The target is a HEPN AbiU2-like domain-containing protein from Alphaproteobacteria, and the sequence here may be just one domain of it. The site is a mostly helical surface, with a hydrophobic strip bordered by charged side chains.

Target sequence: MTKGQFEDIETTHGHEEKLREESMALVRAAPEMARRLEMIQKLMSLIFVYTIDHKSQSEDENTMQMLGVRLFNAASSGIKLALSGYYQTAFHQARDILEVGYLMDYFRTSPAQRSVWMKADRKERREKFDPVKIRIALDARDGDTTKKRAEEYNKLSELASHANYGGFRLTSRGQFAELGPFVDGKFLIAWLEEMVLRLGPTAVMYANQFPNADPQLVHFFQEVGTELVEGYMRKRPSEGA

Starting minibinder, 69 residues: MADEKKILRELRALGPFIDDAADHLKRTGNNEALKRYLKALEEKKKEYPGTEAGKLIAKYIEIIKEALK

Predicted structure:
């Protein structure tokens, strides 16, 4: 490599591994981070069971298992990106999981549309199953006039995939943009929280589609519920008020 | 308030989970988990009277109560 230029990909991978080790040291020192990373790993194992170990019983199950592959790969790559210090691209994976979650939620209550989707060509998928149209259909199903799904998607898209000021913040330390990855504990915990928020409900919904899922799902409903419903929402005991 | 915006975002993410959890837990007879969710939601609702977050929590409470019948 010439002096003063980008070195090579092996040097880049070495740097990424050093940052991953620094990130893991933060995770081990922070029980909240460790708990969330462990939850993500457990949810990935759940997806693995129903995507790889589960023998498809129909074309419908096989097609849903393709969404399971997408979920697993987004979670796995997201972990690698976040631990290596690539926060904007790690949030892109959380957004992809959100999109898959909306699609699966739509199919949950509209199974005829799942069959249409499976047979759709590129044009029909664009016309009927565009992410905006899926969100509109879900809002109509739920009687939601506040467009909260669009708000959630747009906020995550601003952080993850758009070249805008919000996205540039995830590639910046202080007031200056940085070339390449860096370790930031606040961005790391924010990503861990977002990934659990997006992966938890989606992984359980995915597994719930399979006929032999019920015994394993009791455990995951309780663990996800502890993290999301009880852990985030439970009021702390009053300290003397 | 900034606190309500944060909780509202988290509450919105829970919608599909609450539906699936209620259905699954009812089918398996695991009423203790549903009662814990109900208790947590009822306690949290007290923090957001008359707000959008409070209304959404109330909706989830109703789903859980229906599953407990």
């Amino acid at each position: 490599m010439t002096k003063g230029q980008f070195e090579d990909i092996e040097t880049t991978h070495g740097h990424e591994e050093k940052l991953r080790e620094e990130s893991m040291a933060l995770v081990r020192a922070a029980p909240e981070m460790a708990r969330r990373l462990e939850m993500i790993q457990k949810l990935m194992s759940l997806i693995f069971v129903y995507t790889i170990d589960h023998k498809s019983q129909s074309e419908d199950e096989n097609t849903m298992q393709m969404l399971g592959v997408r979920l697993f790969n987004a979670a796995s790559s997201g972990i690698k990106l976040a631990l290596s210090g690539y926060y904007q691209t790690a949030f892109h994976q959380a957004r992809d999981i959100l999109e898959v979650g909306y699609l699966m939620d739509y199919f949950r209550t509209s199974p005829a549309q799942r069959s249409v989707w499976m047979k759709a060509d590129r044009k029909e998928r664009r016309e009927k199953f565009d992410p905006v149209k899926i969100r509109i259909a879900l809002d109509a199903r739920d009687g939601d006039t506040t467009k909260k799904r669009a708000e959630e998607y747009n906020k995550l898209s601003e952080l993850a995939s758009h070249a805008n000021y919000g996205g540039f913040r995830l590639t910046s330390r202080g007031q200056f943009a940085e070339l390449g990855p860096f370790v930031d504990g606040k961005f790391l915990i924010a990503w861990l929280e977002e990934m659990v928020l997006r992966l938890g409900p989606t992984a359980v919904m995915y597994a719930n589609q399979f006929p032999n899922a019920d015994p394993q799902l009791v455990h995951f409903f309780q663990e996800v519920g502890t993290e999301l419903v009880e852990g985030y929402m439970r009021k702390r005991p009053s300290e003397g008020a | 308030m900034a606190d309500e915006k944060k909780i509202l975002r988290e509450l919105r993410a829970l919608g599909p989970f609450i539906d699936d959890a209620a259905d699954h837990l009812k089918r398996t007879g695991n009423n203790e988990a549903l009662k814990r969710y109900l208790k947590a939601l009822e306690e949290k609702k007290k923090e957001y009277p008359g707000t959008e977050a409070g209304k959404l929590i109330a909706k989830y409470i109703e789903i859980i109560k229906e599953a407990l019948k």

Every structure here is predicted, and every effect reflects a computed assessment of the interface rather than a measurement.

At the start, the binder's first helix lies along target Leu197, Pro201, Phe221 and Leu228, while its second helix covers Val229 and Met233. Below, all mutations are in the binder, and residues numbered above 69 belong to the target.

## Round 1: positions 18 and 24

With proline in place of Ile18 and tyrosine in place of His24, the binder scores far below the start. Ile18 only grazes target Val229, whereas His24 rests against Leu217, Val218 and Phe221. The variant has no reliable placement. Proline probably disrupts the first helix, though the larger ring at 24 may contribute.

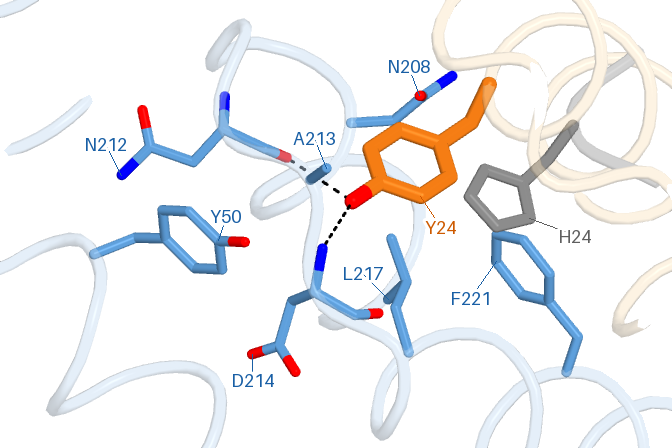
Tyrosine in place of His24 near target Leu217 and Phe221, with the old side chain gray, the new one orange and target residues blue. These views use one predicted model apiece and draw its polar contacts as dashes; the discussion ignores those that don't recur across predictions.

## Round 2: positions 14, 37 and 59

Threonine in place of Leu14, glutamine in place of Tyr37 and tyrosine in place of Lys59 sharply decrease predicted affinity. Leu14 normally meets target Leu228, Tyr37 covers Gly225 and Val229, and Lys59 has no consistent partner. No dependable binding mode emerges, plausibly because two packing side chains become smaller and more polar.

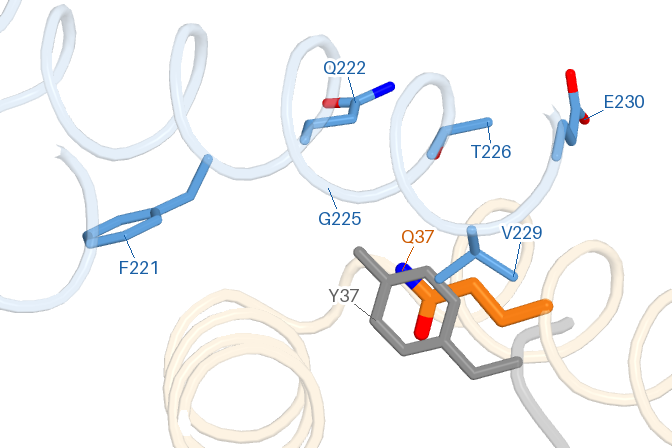
Glutamine in place of Tyr37, beside target Phe221, Gly225 and Val229.

## Round 3: positions 10, 17 and 24

This round puts tryptophan in place of Glu10, aspartate in place of Phe17 and methionine in place of His24. The variant is predicted to bind far more weakly, and its position is uncertain. Phe17 sits among target Pro201, Phe221, Gly225 and Val229, where burying a carboxylate is likely to be costly.

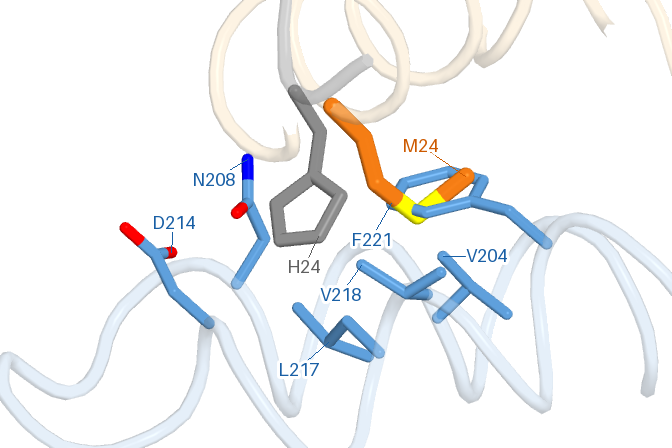
Methionine in place of His24, overlaid on the earlier pose near target Val218 and Phe221.

## Round 4: positions 6 and 10

With arginine in place of Lys6 and lysine in place of Glu10, predicted affinity increases greatly. Lys6 has no regular partner, but Arg6 lies against target Arg236; arginines can stack despite their like charges. Lys10 keeps the contact with target Tyr232 and adds a hydrogen bond to its backbone.

The binder also shifts, moving Leu14 from target Leu228 to Tyr232 and letting His24 hydrogen-bond to Gln222. Either mutation could drive the gain, and both carry forward as the working design.

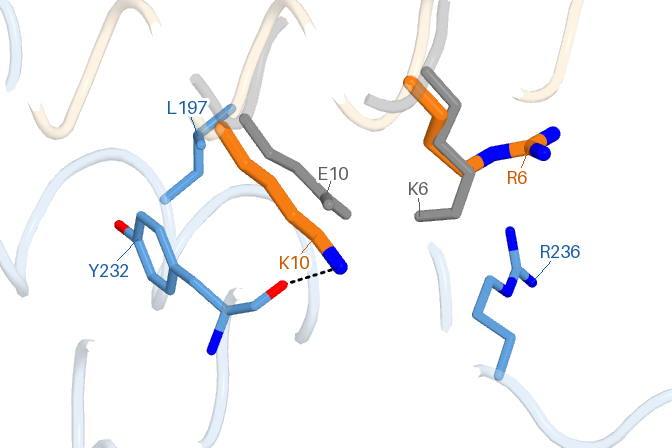
Arginine in place of Lys6 and lysine in place of Glu10, with target Leu197, Tyr232 and Arg236.

## Round 5: positions 41, 56 and 62

A variant with phenylalanine in place of Leu41, isoleucine in place of Leu56 and lysine in place of Glu62 scores far below the working design. Position 41 trades target Met233 for Val229, the binder moves, and Arg6 stops packing against Arg236. The ring may fit poorly, though 56 and 62, both off the interface, could act through the fold.

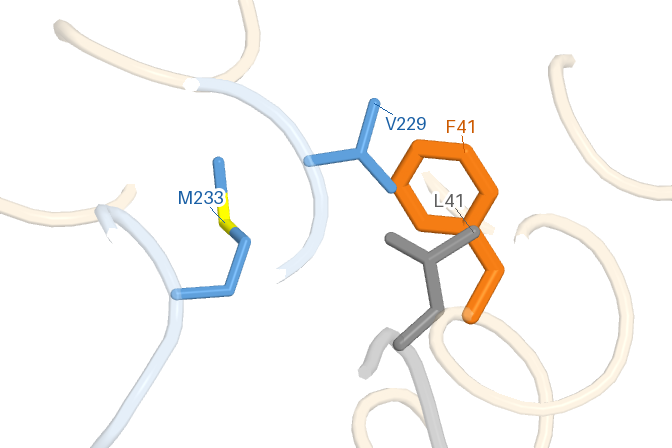
Phenylalanine in place of Leu41, with target Val229 and Met233.

## Round 6: positions 12, 13 and 36

Predicted affinity decreases steeply with serine in place of Arg12, phenylalanine in place of Ala13 and alanine in place of Arg36. The complex cannot be modelled with confidence. Ala13 faces target Leu197, where a ring may not fit, and alanine cannot reproduce Arg36's salt bridges to Glu223 and Glu230.

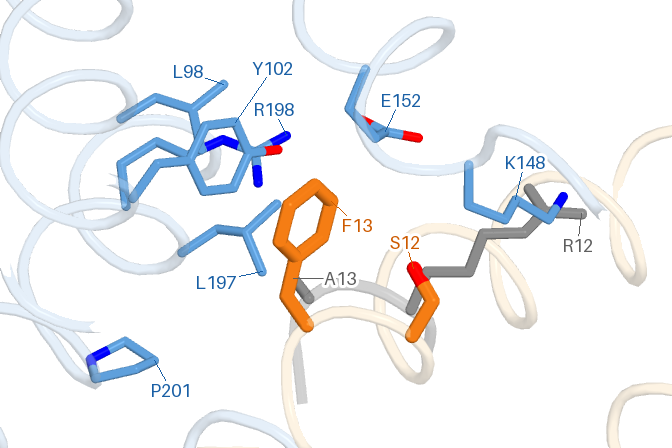
Serine in place of Arg12 and phenylalanine in place of Ala13, near target Lys148, Glu152 and Leu197.

## Round 7: positions 36, 44 and 47

Next come methionine in place of Arg36, valine in place of Lys44 and phenylalanine in place of Glu47, which together score far below the working design. All three touch the target: Met36 at Gln222, Val44 at Val229 and Met233, and Phe47 at Arg236. This packing apparently cannot repay the loss of Arg36's salt bridges and a shift that separates Arg6 from Arg236.

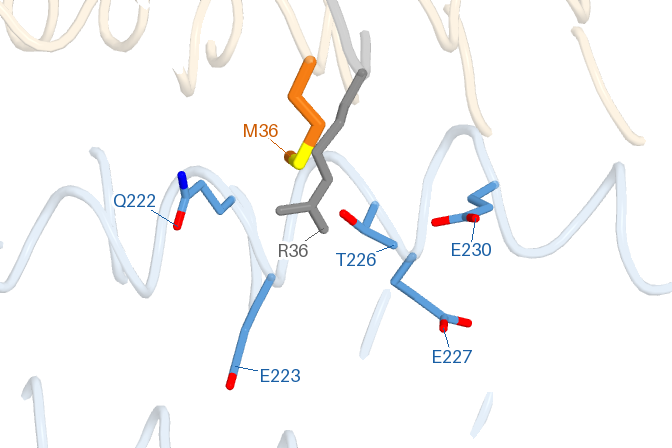
Methionine in place of Arg36, near target Gln222, Glu223 and Glu230.

## Round 8: positions 11 and 24

Given glycine in place of Leu11 and asparagine in place of His24, the design is predicted to bind much more weakly. Asn24 retains contact with target Phe221 and Gln222 and adds a hydrogen bond to Asn208. Glycine is the likelier cause, since it gives up Leu11's packing against Met233 and tends to destabilize helices.

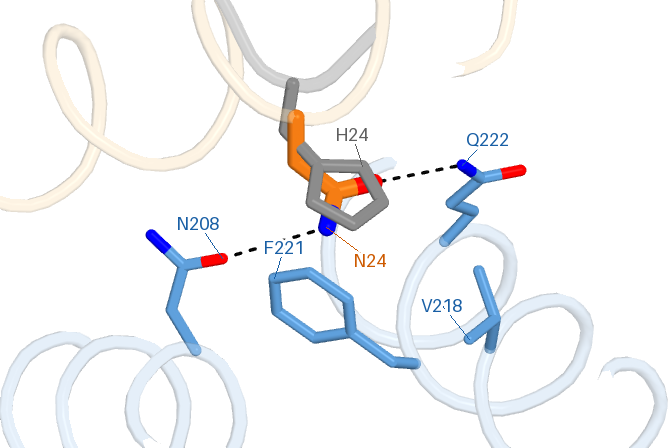
Asparagine in place of His24, with target Asn208, Phe221 and Gln222.

## Round 9: positions 6, 7 and 24

Lysine in place of both Arg6 and Ile7, plus asparagine in place of His24, greatly decreases predicted affinity. Neither lysine holds its predecessor's contact, with target Arg236 and Met233 respectively. Asn24 hydrogen-bonds to Asn208 instead of Gln222 as the binder moves. Losing two contacts early in the first helix may explain the drop.

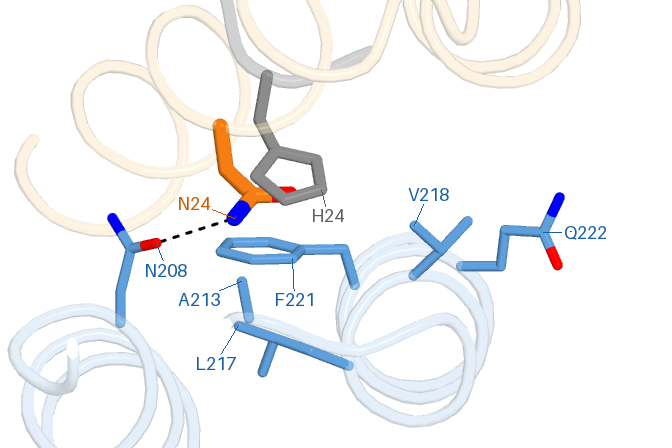
Asparagine in place of His24, amid target Asn208, Val218, Phe221 and Gln222.

## Round 10: positions 6, 9 and 47

Here the mutations are lysine in place of both Arg6 and Arg9, and aspartate in place of Glu47. The result scores far below the working design, although every charge is conserved. Arg9 bridges target Glu152 and Glu194, while Lys9 reaches only Glu194, and Lys6 loses Arg236. Arginine's broad, branched tip seems to matter beyond its charge.

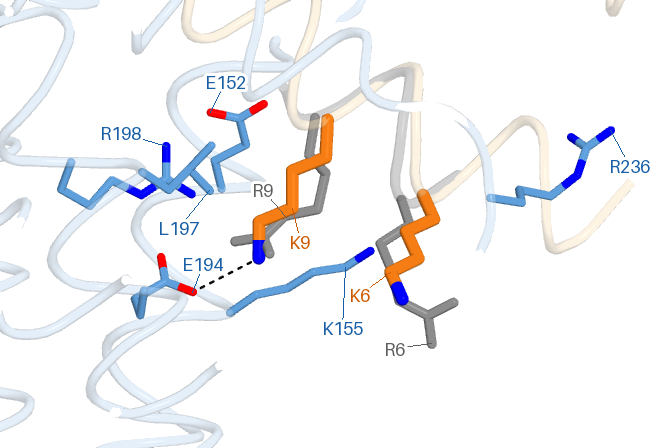
Lysine in place of Arg6 and Arg9, with target Glu152, Glu194 and Arg236.

## Round 11: positions 9, 13 and 17

With tyrosine in place of Arg9, valine in place of Ala13 and tyrosine in place of Phe17, binding is predicted to be far weaker. There is no trustworthy structure to inspect. Tyr9 cannot form salt bridges with the target's glutamates, and the added bulk at 13 and 17 may crowd Leu197 and Val204.

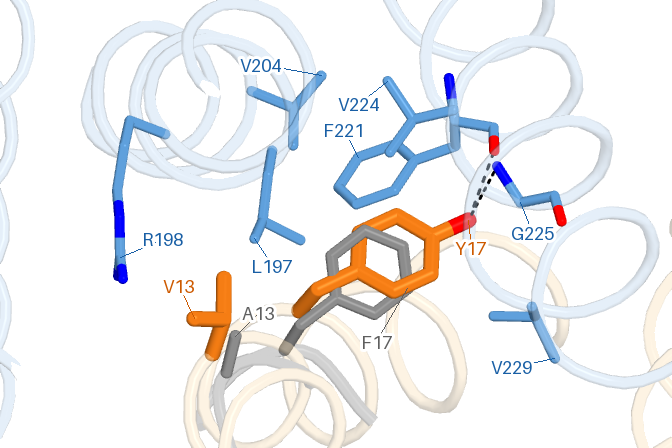
Valine in place of Ala13 and tyrosine in place of Phe17, near target Leu197, Val204 and Val229.

## Round 12: positions 6, 11 and 24

Phenylalanine in place of Arg6, alanine in place of Leu11 and tyrosine in place of His24 leave the variant scoring far below the working design. The original residues meet target Arg236, Met233 and Phe221, respectively. With all three altered and no reliable docking, the cause cannot be narrowed down.

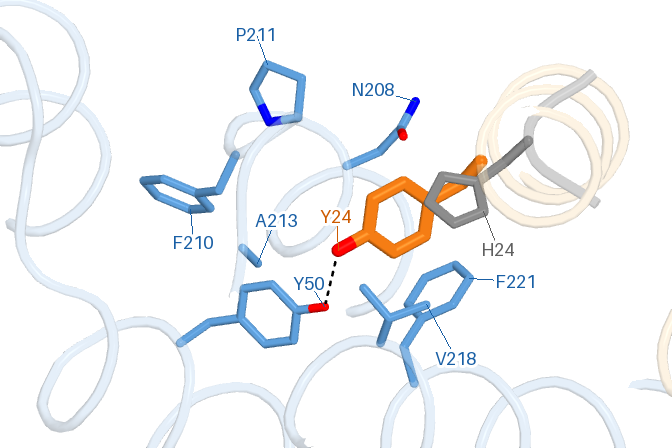
Tyrosine in place of His24, near target Asn208, Val218 and Phe221.

## Round 13: positions 37 and 47

Asparagine in place of Tyr37 and lysine in place of Glu47 bring a large decrease in predicted affinity. Tyr37 lies across target Thr226 and Val229, whereas Asn37 only brushes the surface, and the binder repositions. Glu47 hardly reaches target Lys235 to begin with, so the missing ring is the more plausible cause.

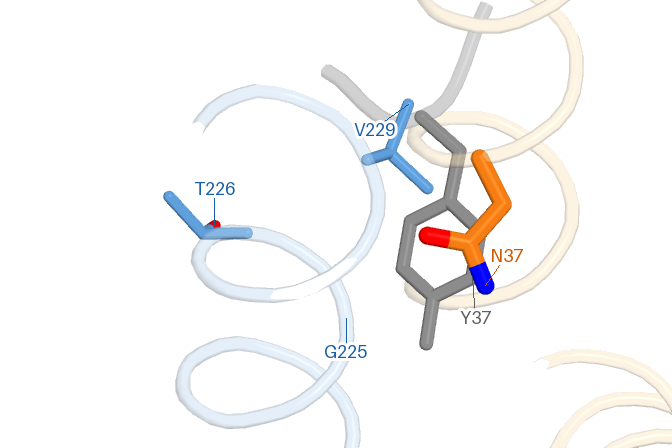
Asparagine in place of Tyr37, beside target Gly225, Thr226 and Val229.

## Round 14: positions 9, 24 and 30

Carrying histidine in place of Arg9, leucine in place of His24 and tyrosine in place of Asn30, the design is predicted to bind much more weakly. His9 offers target Glu152 and Glu194 hydrogen bonds instead of salt bridges. Leu24 and the loop residue Tyr30 both reach Val218 but forfeit hydrogen bonds to Gln222, suggesting that these polar contacts are hard to replace.

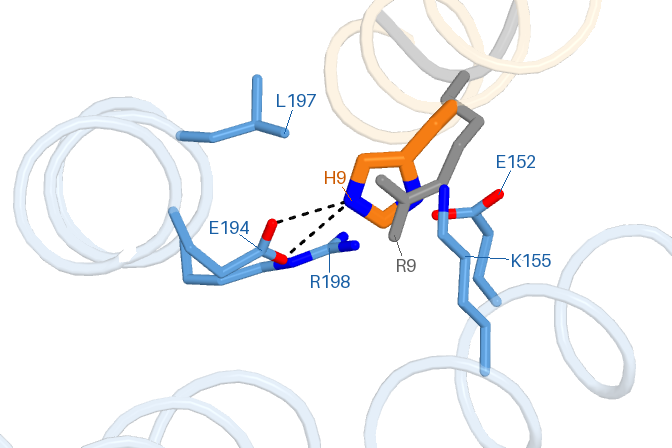
Histidine in place of Arg9, among target Glu152, Glu194 and Arg198.

## Round 15: positions 24, 33 and 44

The combination of methionine in place of His24, glutamine in place of Ala33 and tyrosine in place of Lys44 scores far below the working design. Met24 loses the hydrogen bond to target Gln222, and the binder shifts. Yet Gln33 now touches Gln222, and Tyr44 hydrogen-bonds to the backbone of Val229 and Glu230, so the contacts do not readily explain the loss.

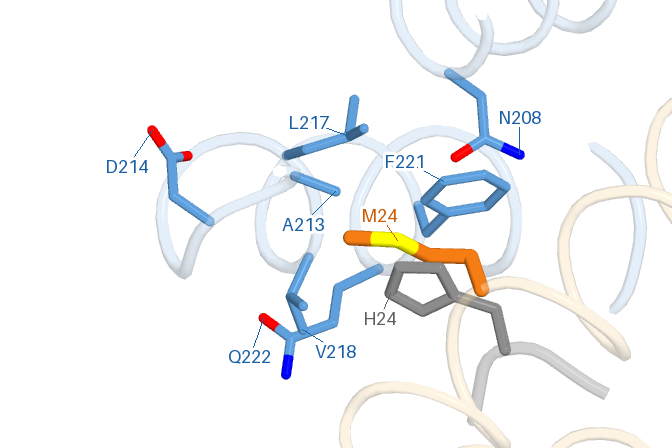
Methionine in place of His24, near target Leu217, Phe221 and Gln222.

## Round 16: positions 10, 17 and 24

With glutamate in place of Lys10, alanine in place of Phe17 and asparagine in place of His24, the variant is predicted to bind more tightly and becomes the working design. Glu10 gives up the backbone hydrogen bond to target Tyr232 but gains a salt bridge to Arg236 and contact with Leu197. Ala17 still touches Pro201 and Val204, while binder Ile18 takes over Val229. Asn24 keeps both Phe221 and the hydrogen bond to Gln222.

Binder Asp19 also regains its starting salt bridge to target Arg108. Smaller side chains may let the helix settle more comfortably, but no single mutation can be credited.

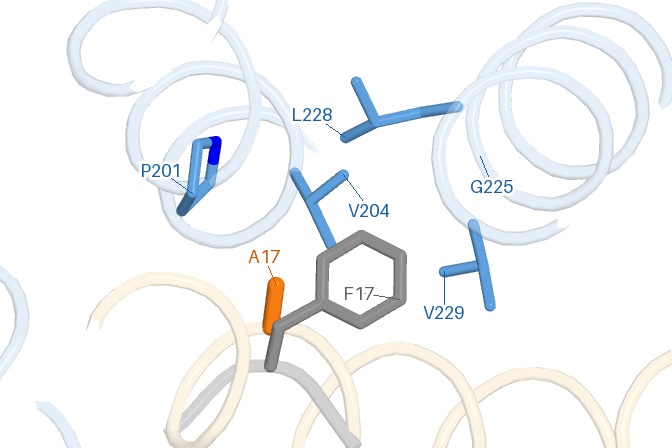
Alanine in place of Phe17, with target Pro201, Val204 and Val229.

## Round 17: positions 18, 36 and 37

Valine in place of Ile18, glutamate in place of Arg36 and serine in place of Tyr37 sharply decrease predicted affinity relative to the new working design. No convincing complex is predicted. Shrinking 18 and 37 probably uncovers target Val229, and Glu36 would face the like-charged Glu230.

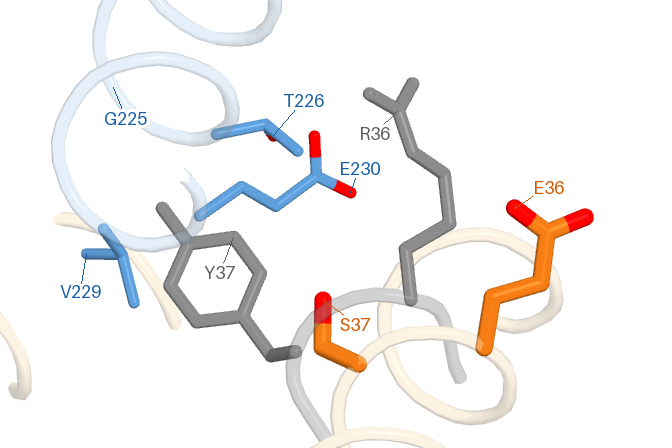
Glutamate in place of Arg36 and serine in place of Tyr37, overlaid on the earlier pose near target Thr226, Val229 and Glu230.

## What the predictions favor

The best design comes from round 16 and scores far above the start. With position 10 back to glutamate, it differs from the start only at Arg6, Ala17 and Asn24.

Final sequence: MADEKRILRELRALGPAIDDAADNLKRTGNNEALKRYLKALEEKKKEYPGTEAGKLIAKYIEIIKEALK

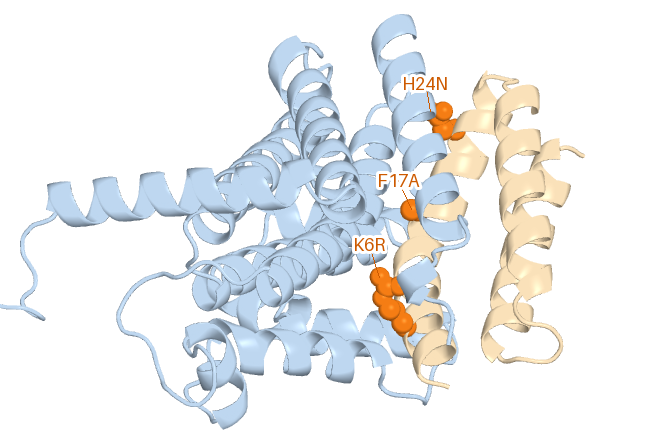
The final complex, with the target pale blue, the binder pale orange and side chains that differ from the start as orange spheres.

Since mutations always come in groups here, individual preferences are inferences. Along the target's hydrophobic strip, the predictions favor small residues at binder positions 13 and 17, facing Leu197, Pro201 and Val204. Larger side chains flank them: Leu14 against Leu228 and Tyr232, Ile18 and Tyr37 over Val229, and Leu41 on Met233.

Around that strip, they favor matched charges and hydrogen bonds. Binder Arg9 pairs with target Glu152 and Glu194, Arg6 with Glu239, Glu10 with Arg236, Asp19 and Asp20 with Arg108, and Arg36 with Glu230. The compact amides of Asn24 and Asn30 suit target Gln222.

The predictions argue against proline or glycine within the first helix, extra bulk at 13, a charged or hydroxyl-bearing side chain at 17, tyrosine or nonpolar residues at 24, small polar residues at 37, and replacing the arginines at 6, 9 and 36.